# Designing a minibinder for a DUF1491 protein

The target is a DUF1491 domain-containing protein from Alphaproteobacteria, possibly just one domain of it. Its site combines a largely nonpolar helix face, edged with charges, and neighbouring loops that offer backbone groups and acidic side chains.

Target sequence: MVRLPSKLWVEALIRTVEVAGSSAFVVQKGDAERGDTLIKVSRLDGTAAAYTPSTNLEGERVFRNLLAQGVGPDEASVDAYIKRARSRDSDLWVVEIEDREGRHFLTEDIED

Starting binder, 81 residues: SKEAARKRRFERLRKKFANDQEFLIWQISLLAVYKIFYAQLTKRVKRANGGGPPNAKQQEELDIVKEAMIEVALNIRDVLQ

The two are predicted to dock like this:
Amino acid sequence: MVRLPSKLWVEALIRTVEVAGSSAFVVQKGDAERGDTLIKVSRLDGTAAAYTPSTNLEGERVFRNLLAQGVGPDEASVDAYIKRARSRDSDLWVVEIEDREGRHFLTEDIED
Amino acid sequence: SKEAARKRRFERLRKKFANDQEFLIWQISLLAVYKIFYAQLTKRVKRANGGGPPNAKQQEELDIVKEAMIEVALNIRDVLQ
């Protein structure tokens, strides 16, 4: 199976969010083909979550909510994590979703 | 109207590309991504429900992806006409 270019995947995610009536935008443009992805969901009330991709035991891509690693629920801790991630990887895509219900709109499985 | 708003989005997006061929390739690529999104979400629903049908919230998630896919399909139709 051909790997999806990161830019295309990000575009599809943002459009999904917009169809639902929420907002999403690129905080950092990564490498168009192979850039890793970091998803922030802001509830617009001072709380947020961060999601990063991982691989499950079956070899499938999943996303992990970083709450168990001390990232969130306060937006400041999420933003601090994002700042560190950006400093380590200029090819990283950082996408921010603004949704009062805290929806991430990711279609892969979510592992806590 | 919803159709007028859609056509305005279509024209705005179309302008971001050097030509209709590049726009069309991008839209077709997005369709492929949305088919993957829908399959992933369907699989997640089946796992969560033990094979049972989606609940109302899960159905909303599926419908959002379907709506995004339909808009891409309409953009393709409109470019080809």

Every structure and binding outcome here is predicted by computation, and none is measured. Each mutant is built on the current lead and compared with it. Residues belong to the binder unless marked as the target's.

## The target's helix face and adjoining loop

What does L30->K/A68->E do to the starting design?

Result: The mutant is far inferior by the score. L30 originally rests against target L8 and A12, and A68 grazes target V19, but the mutant cannot be placed reliably on the target. Charges probably suit this nonpolar face poorly, though neither change is tested alone.

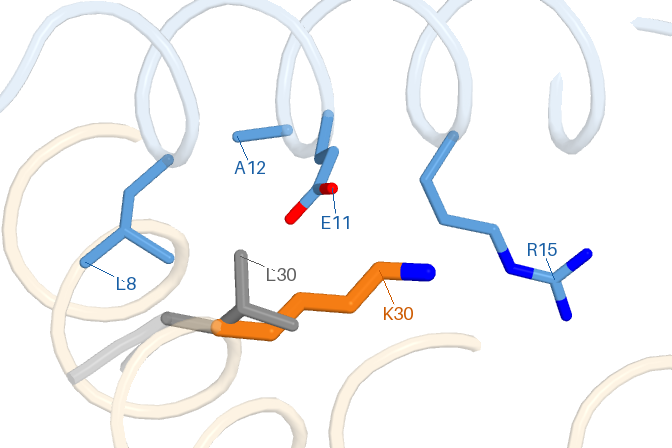
L30->K beside target L8, E11, A12 and R15, with the old side chain gray, the new one orange and target residues blue. Here and below, any dashes link polar atoms that lie close in one sampled model; the description keeps to bonds found in a majority of the models.

How does A68->V fare?

Result: It is inferior by the score. Valine reaches target T16 as well as V19, but Y34 loses its packing against target R15. The branched side chain may disturb the neighbouring fit.

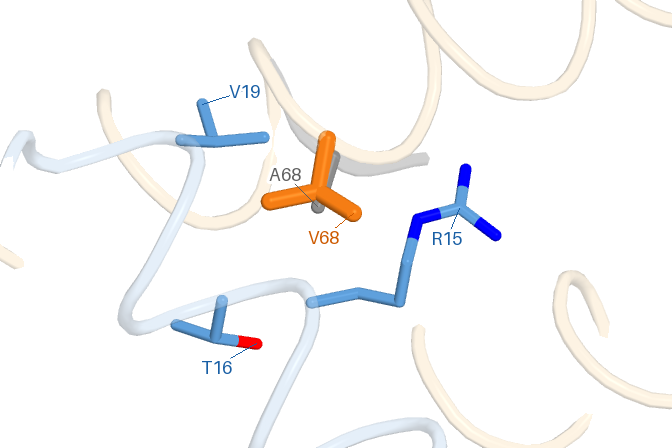
A68->V with target R15, T16 and V19.

What happens with Q40->M?

Result: By the score, this is far inferior. Q40 hydrogen-bonds to target T107 and lies against target E108, whereas the mutant has no dependable binding arrangement. Methionine is similar in length, so the missing amide is the likely cause.

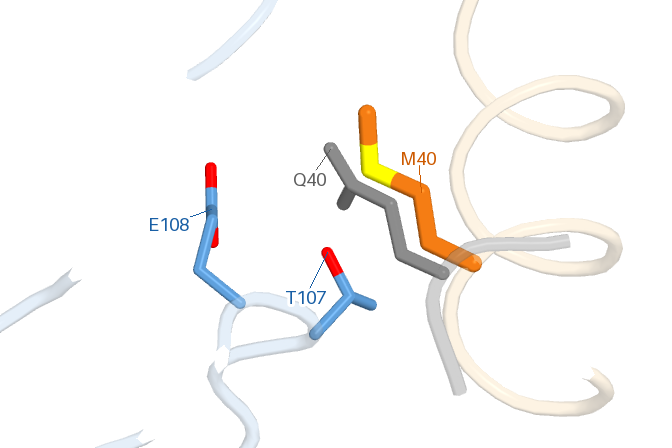
Q40->M with target T107 and E108.

How does V33->L/R44->K compare?

Result: The pair proves far inferior. L33 adds target W9 to its contacts, while I36 loses target L4. R44 hydrogen-bonds to the backbone of target L106 and E108, but lysine, with fewer donor groups, keeps only the latter bond. Either change could be responsible.

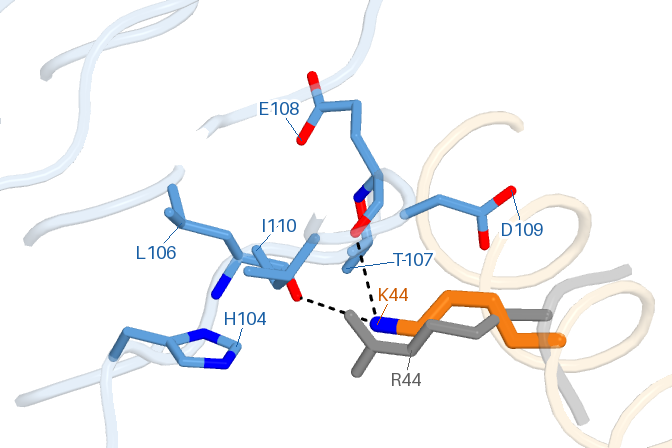
R44->K beside the target loop, including L106, T107, E108 and D109.

## In and around the binder's central helix

What is the effect of M69->V?

Result: It is superior by the score and becomes the current lead. Neither side chain at this third-helix position holds a steady target contact, although R9 now meets target E18. The benefit may be indirect, through packing among the binder's helices.

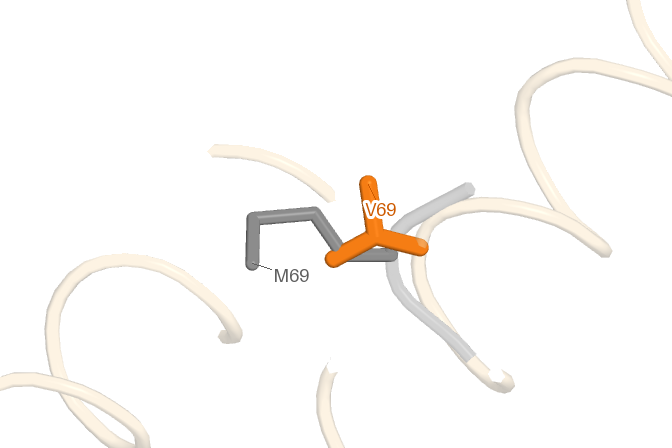
M69->V, with no target residue near enough to draw.

What follows from S29->H?

Result: This mutant is far inferior. Serine sits against target L8, while histidine meets target R15 instead, two helical turns away. This suggests that the rigid ring shifts the binder's placement.

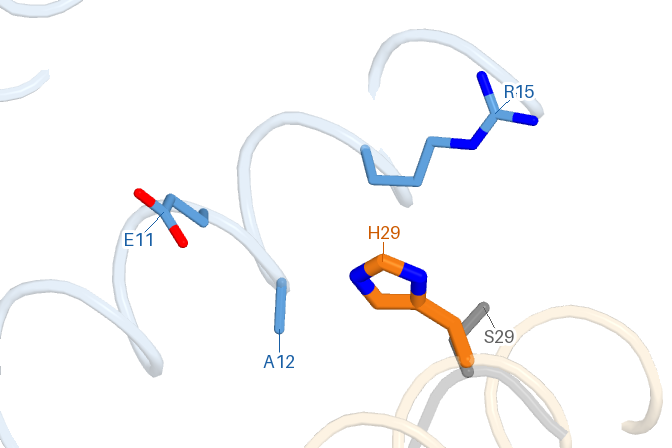
S29->H with target E11, A12 and R15, the old binder overlaid on the new pose.

Where does L30->Y rank?

Result: Superior by the score, it is carried forward. Tyrosine keeps leucine's contacts with target L8, E11 and A12, reaches target R15 and hydrogen-bonds to target E11. A ring tipped with a hydroxyl plausibly suits this border between nonpolar and charged surface.

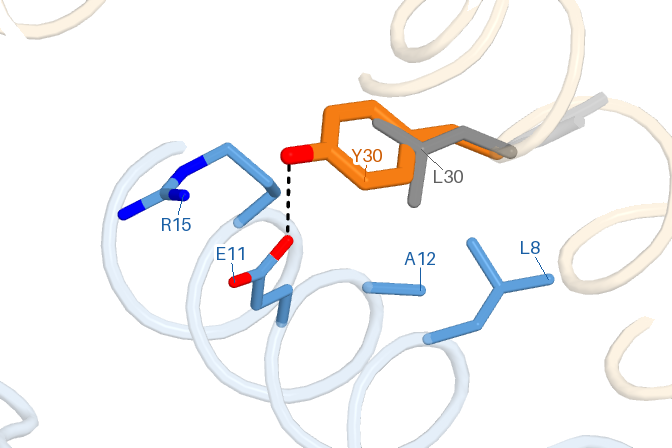
L30->Y with target L8, E11, A12 and R15.

What does L41->N do?

Result: The score rates it far inferior. Both side chains touch target T107, and E71 loses target V19. The contacts hardly explain so large a drop, but burying a polar amide in leucine's place may be costly.

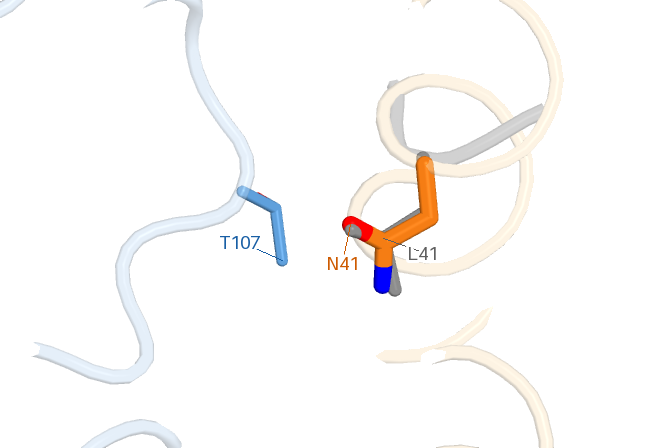
L41->N with target T107.

## The charged edges of the site

How does L13->D/S29->K fare?

Result: The pair is superior, and both changes join the current lead. In the first helix, D13 replaces simple packing against target R15 with a salt bridge. The flexible K29 keeps the target L8 contact that histidine loses, and W26 gains a hydrogen bond to target E11. Charge pairing may help, but the credit cannot be divided.

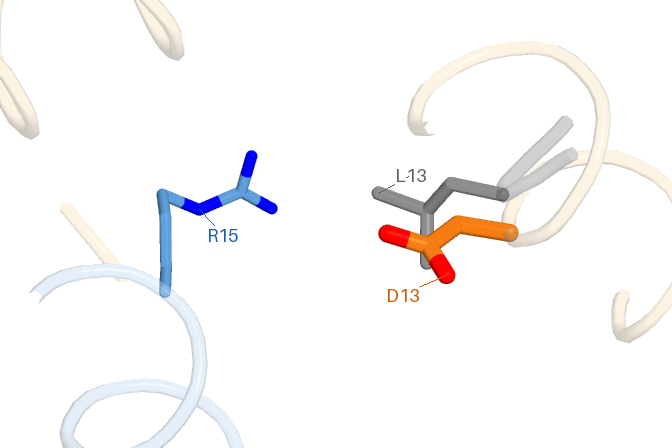
L13->D with target R15.

What comes of R47->L/I64->V?

Result: The score is essentially unchanged, so neither is kept. L47 gives up the salt bridge to target D109, while V64 still covers target T16 and A20. That bridge appears dispensable here.

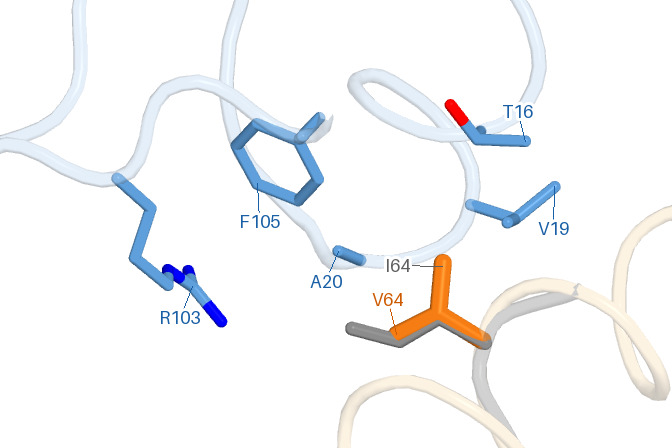
I64->V with target T16, V19, A20, R103 and F105.

What about R47->K?

Result: It ties with the current lead, which stays. Lysine preserves both the positive charge and the salt bridge to target D109.

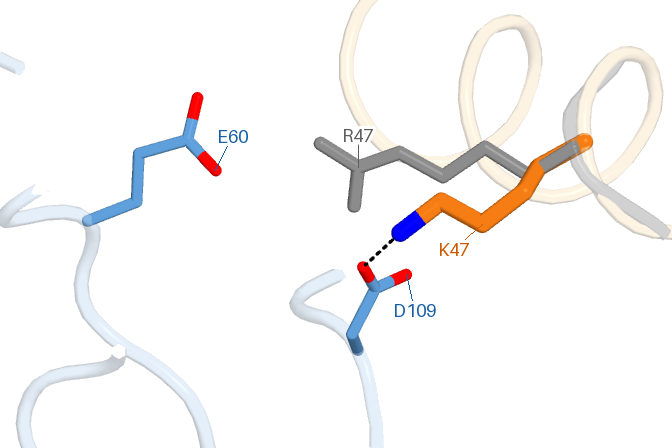
R47->K with target E60 and D109.

How does I25->E compare?

Result: It scores about level and is not adopted. Neither residue steadily touches the target, which probably explains why the added charge is tolerated.

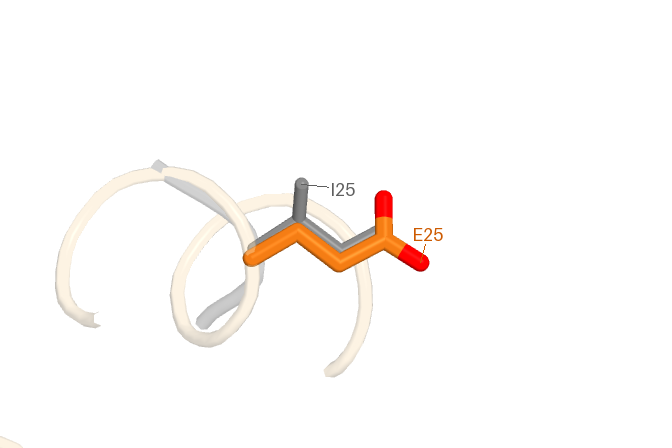
I25->E, with no target residue in drawing range.

## Target R15 and the wider interface

What happens with R47->V/V72->Y?

Result: This pair is far inferior by the score. V47 loses the bridge to target D109. Y72 hydrogen-bonds to target R15, against which valine packs, while Y30 loses that arginine and W26 loses its bond to target E11. Since the L47 mutant tolerates losing the bridge, crowding by Y72 is a reasonable but unproven explanation.

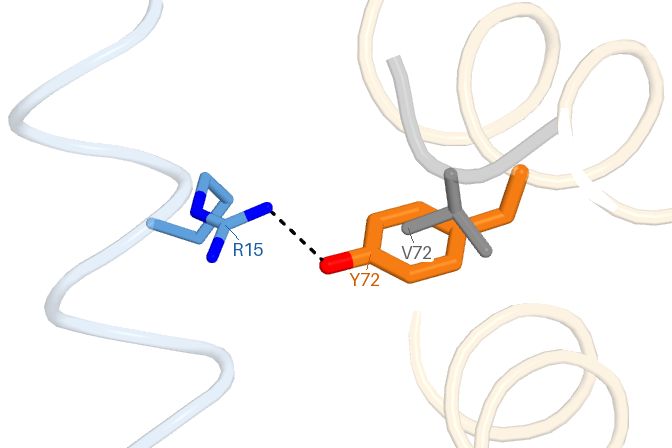
V72->Y with target R15.

What does the reversal Y30->L do?

Result: The score barely moves, and the current lead retains Y30. Leucine touches target E11 and A12, giving up tyrosine's hydrogen bond and its contacts with target L8 and R15. Tyrosine seems to matter less once D13 and K29 are present.

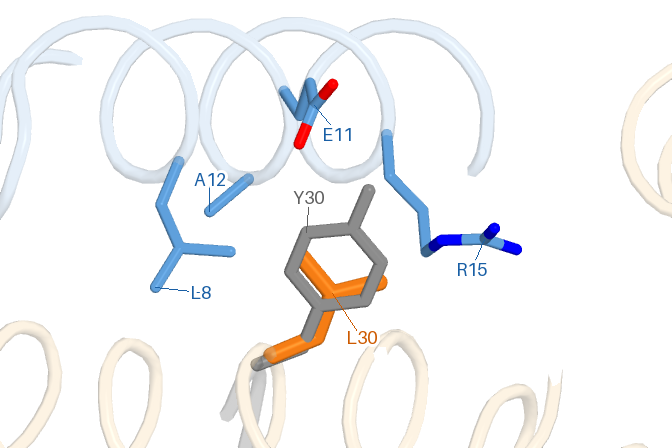
Y30->L with target L8, E11, A12 and R15.

Where does N55->S/N75->D rank?

Result: It is on a par with the current lead and is not kept. Loop position 55 has no lasting target contact either way. D75 turns a glancing contact with target R15 into a salt bridge, but D13 loses its own, so one pairing may merely replace another.

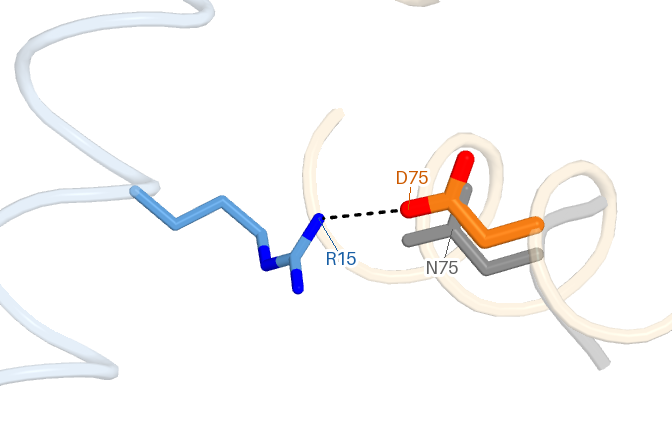
N75->D with target R15.

What is the effect of Q27->L/T42->V?

Result: By the score, the mutant is inferior. Q27 brushes target R15, whereas L27 and both residues at position 42 lack steady target contacts. Nearby, W26 loses target L8, Y34 loses target T16, and Y30 no longer hydrogen-bonds to target E11.

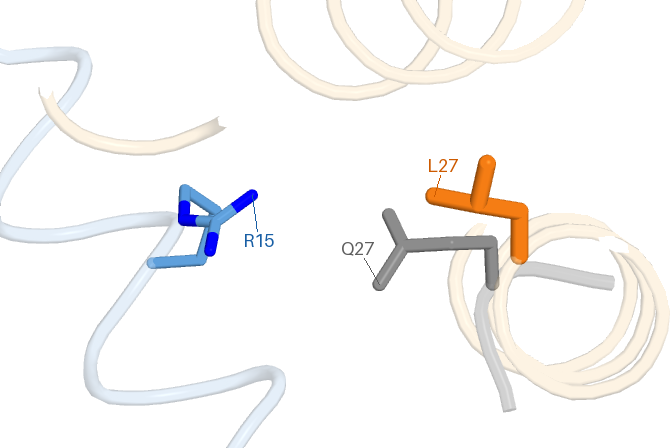
Q27->L with target R15.

And T42->V alone?

Result: It makes no real difference, and the current lead stands. Neither side chain engages the target. This points to Q27->L, alone or in combination, as the source of the preceding loss.

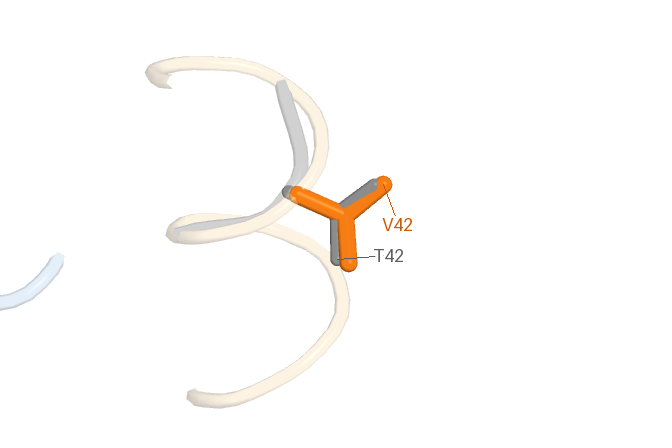
T42->V, with no target residue close enough to show.

## What this target wants from a binder

The best design overall carries L13->D/S29->K/L30->Y/M69->V. It is far superior to the start by the score, and its interface is predicted with confidence.

Final sequence: SKEAARKRRFERDRKKFANDQEFLIWQIKYLAVYKIFYAQLTKRVKRANGGGPPNAKQQEELDIVKEAVIEVALNIRDVLQ

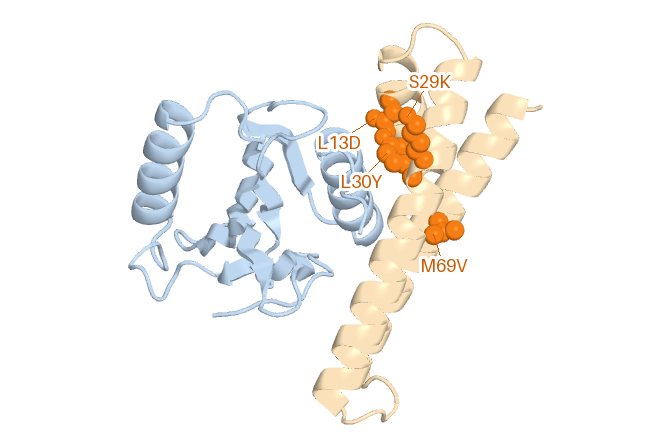
The whole final complex, with the target pale blue, the binder pale orange and side chains that differ from the start as orange spheres.

The predictions favor a central helix that lays aromatic and aliphatic side chains (W26, Y30, V33, Y34, I36 and F37) over target L4 and the helix face from target L8 to T16. Position 30 suits tyrosine, or leucine when D13 and K29 are present. Beside the loop at target L106 to E108, they favor the amide of Q40, a nonpolar L41 and the backbone hydrogen bonds of R44.

Around target R15, the preferred arrangement combines acidic partners, D13 and E71, with the compact A68 and V72 and a polar Q27. A further acid at 75 brings no evident gain. Valine is favored over methionine at 69 despite lacking a steady target contact, while positions 25, 42 and 47 allow some variation.

The predictions argue against histidine at 29, methionine at 40, asparagine at 41 and valine at 68. They also disfavor the pairs L30->K/A68->E, V33->L/R44->K and R47->V/V72->Y. An added contact can come at the expense of others, so each change is best judged across the whole modelled interface.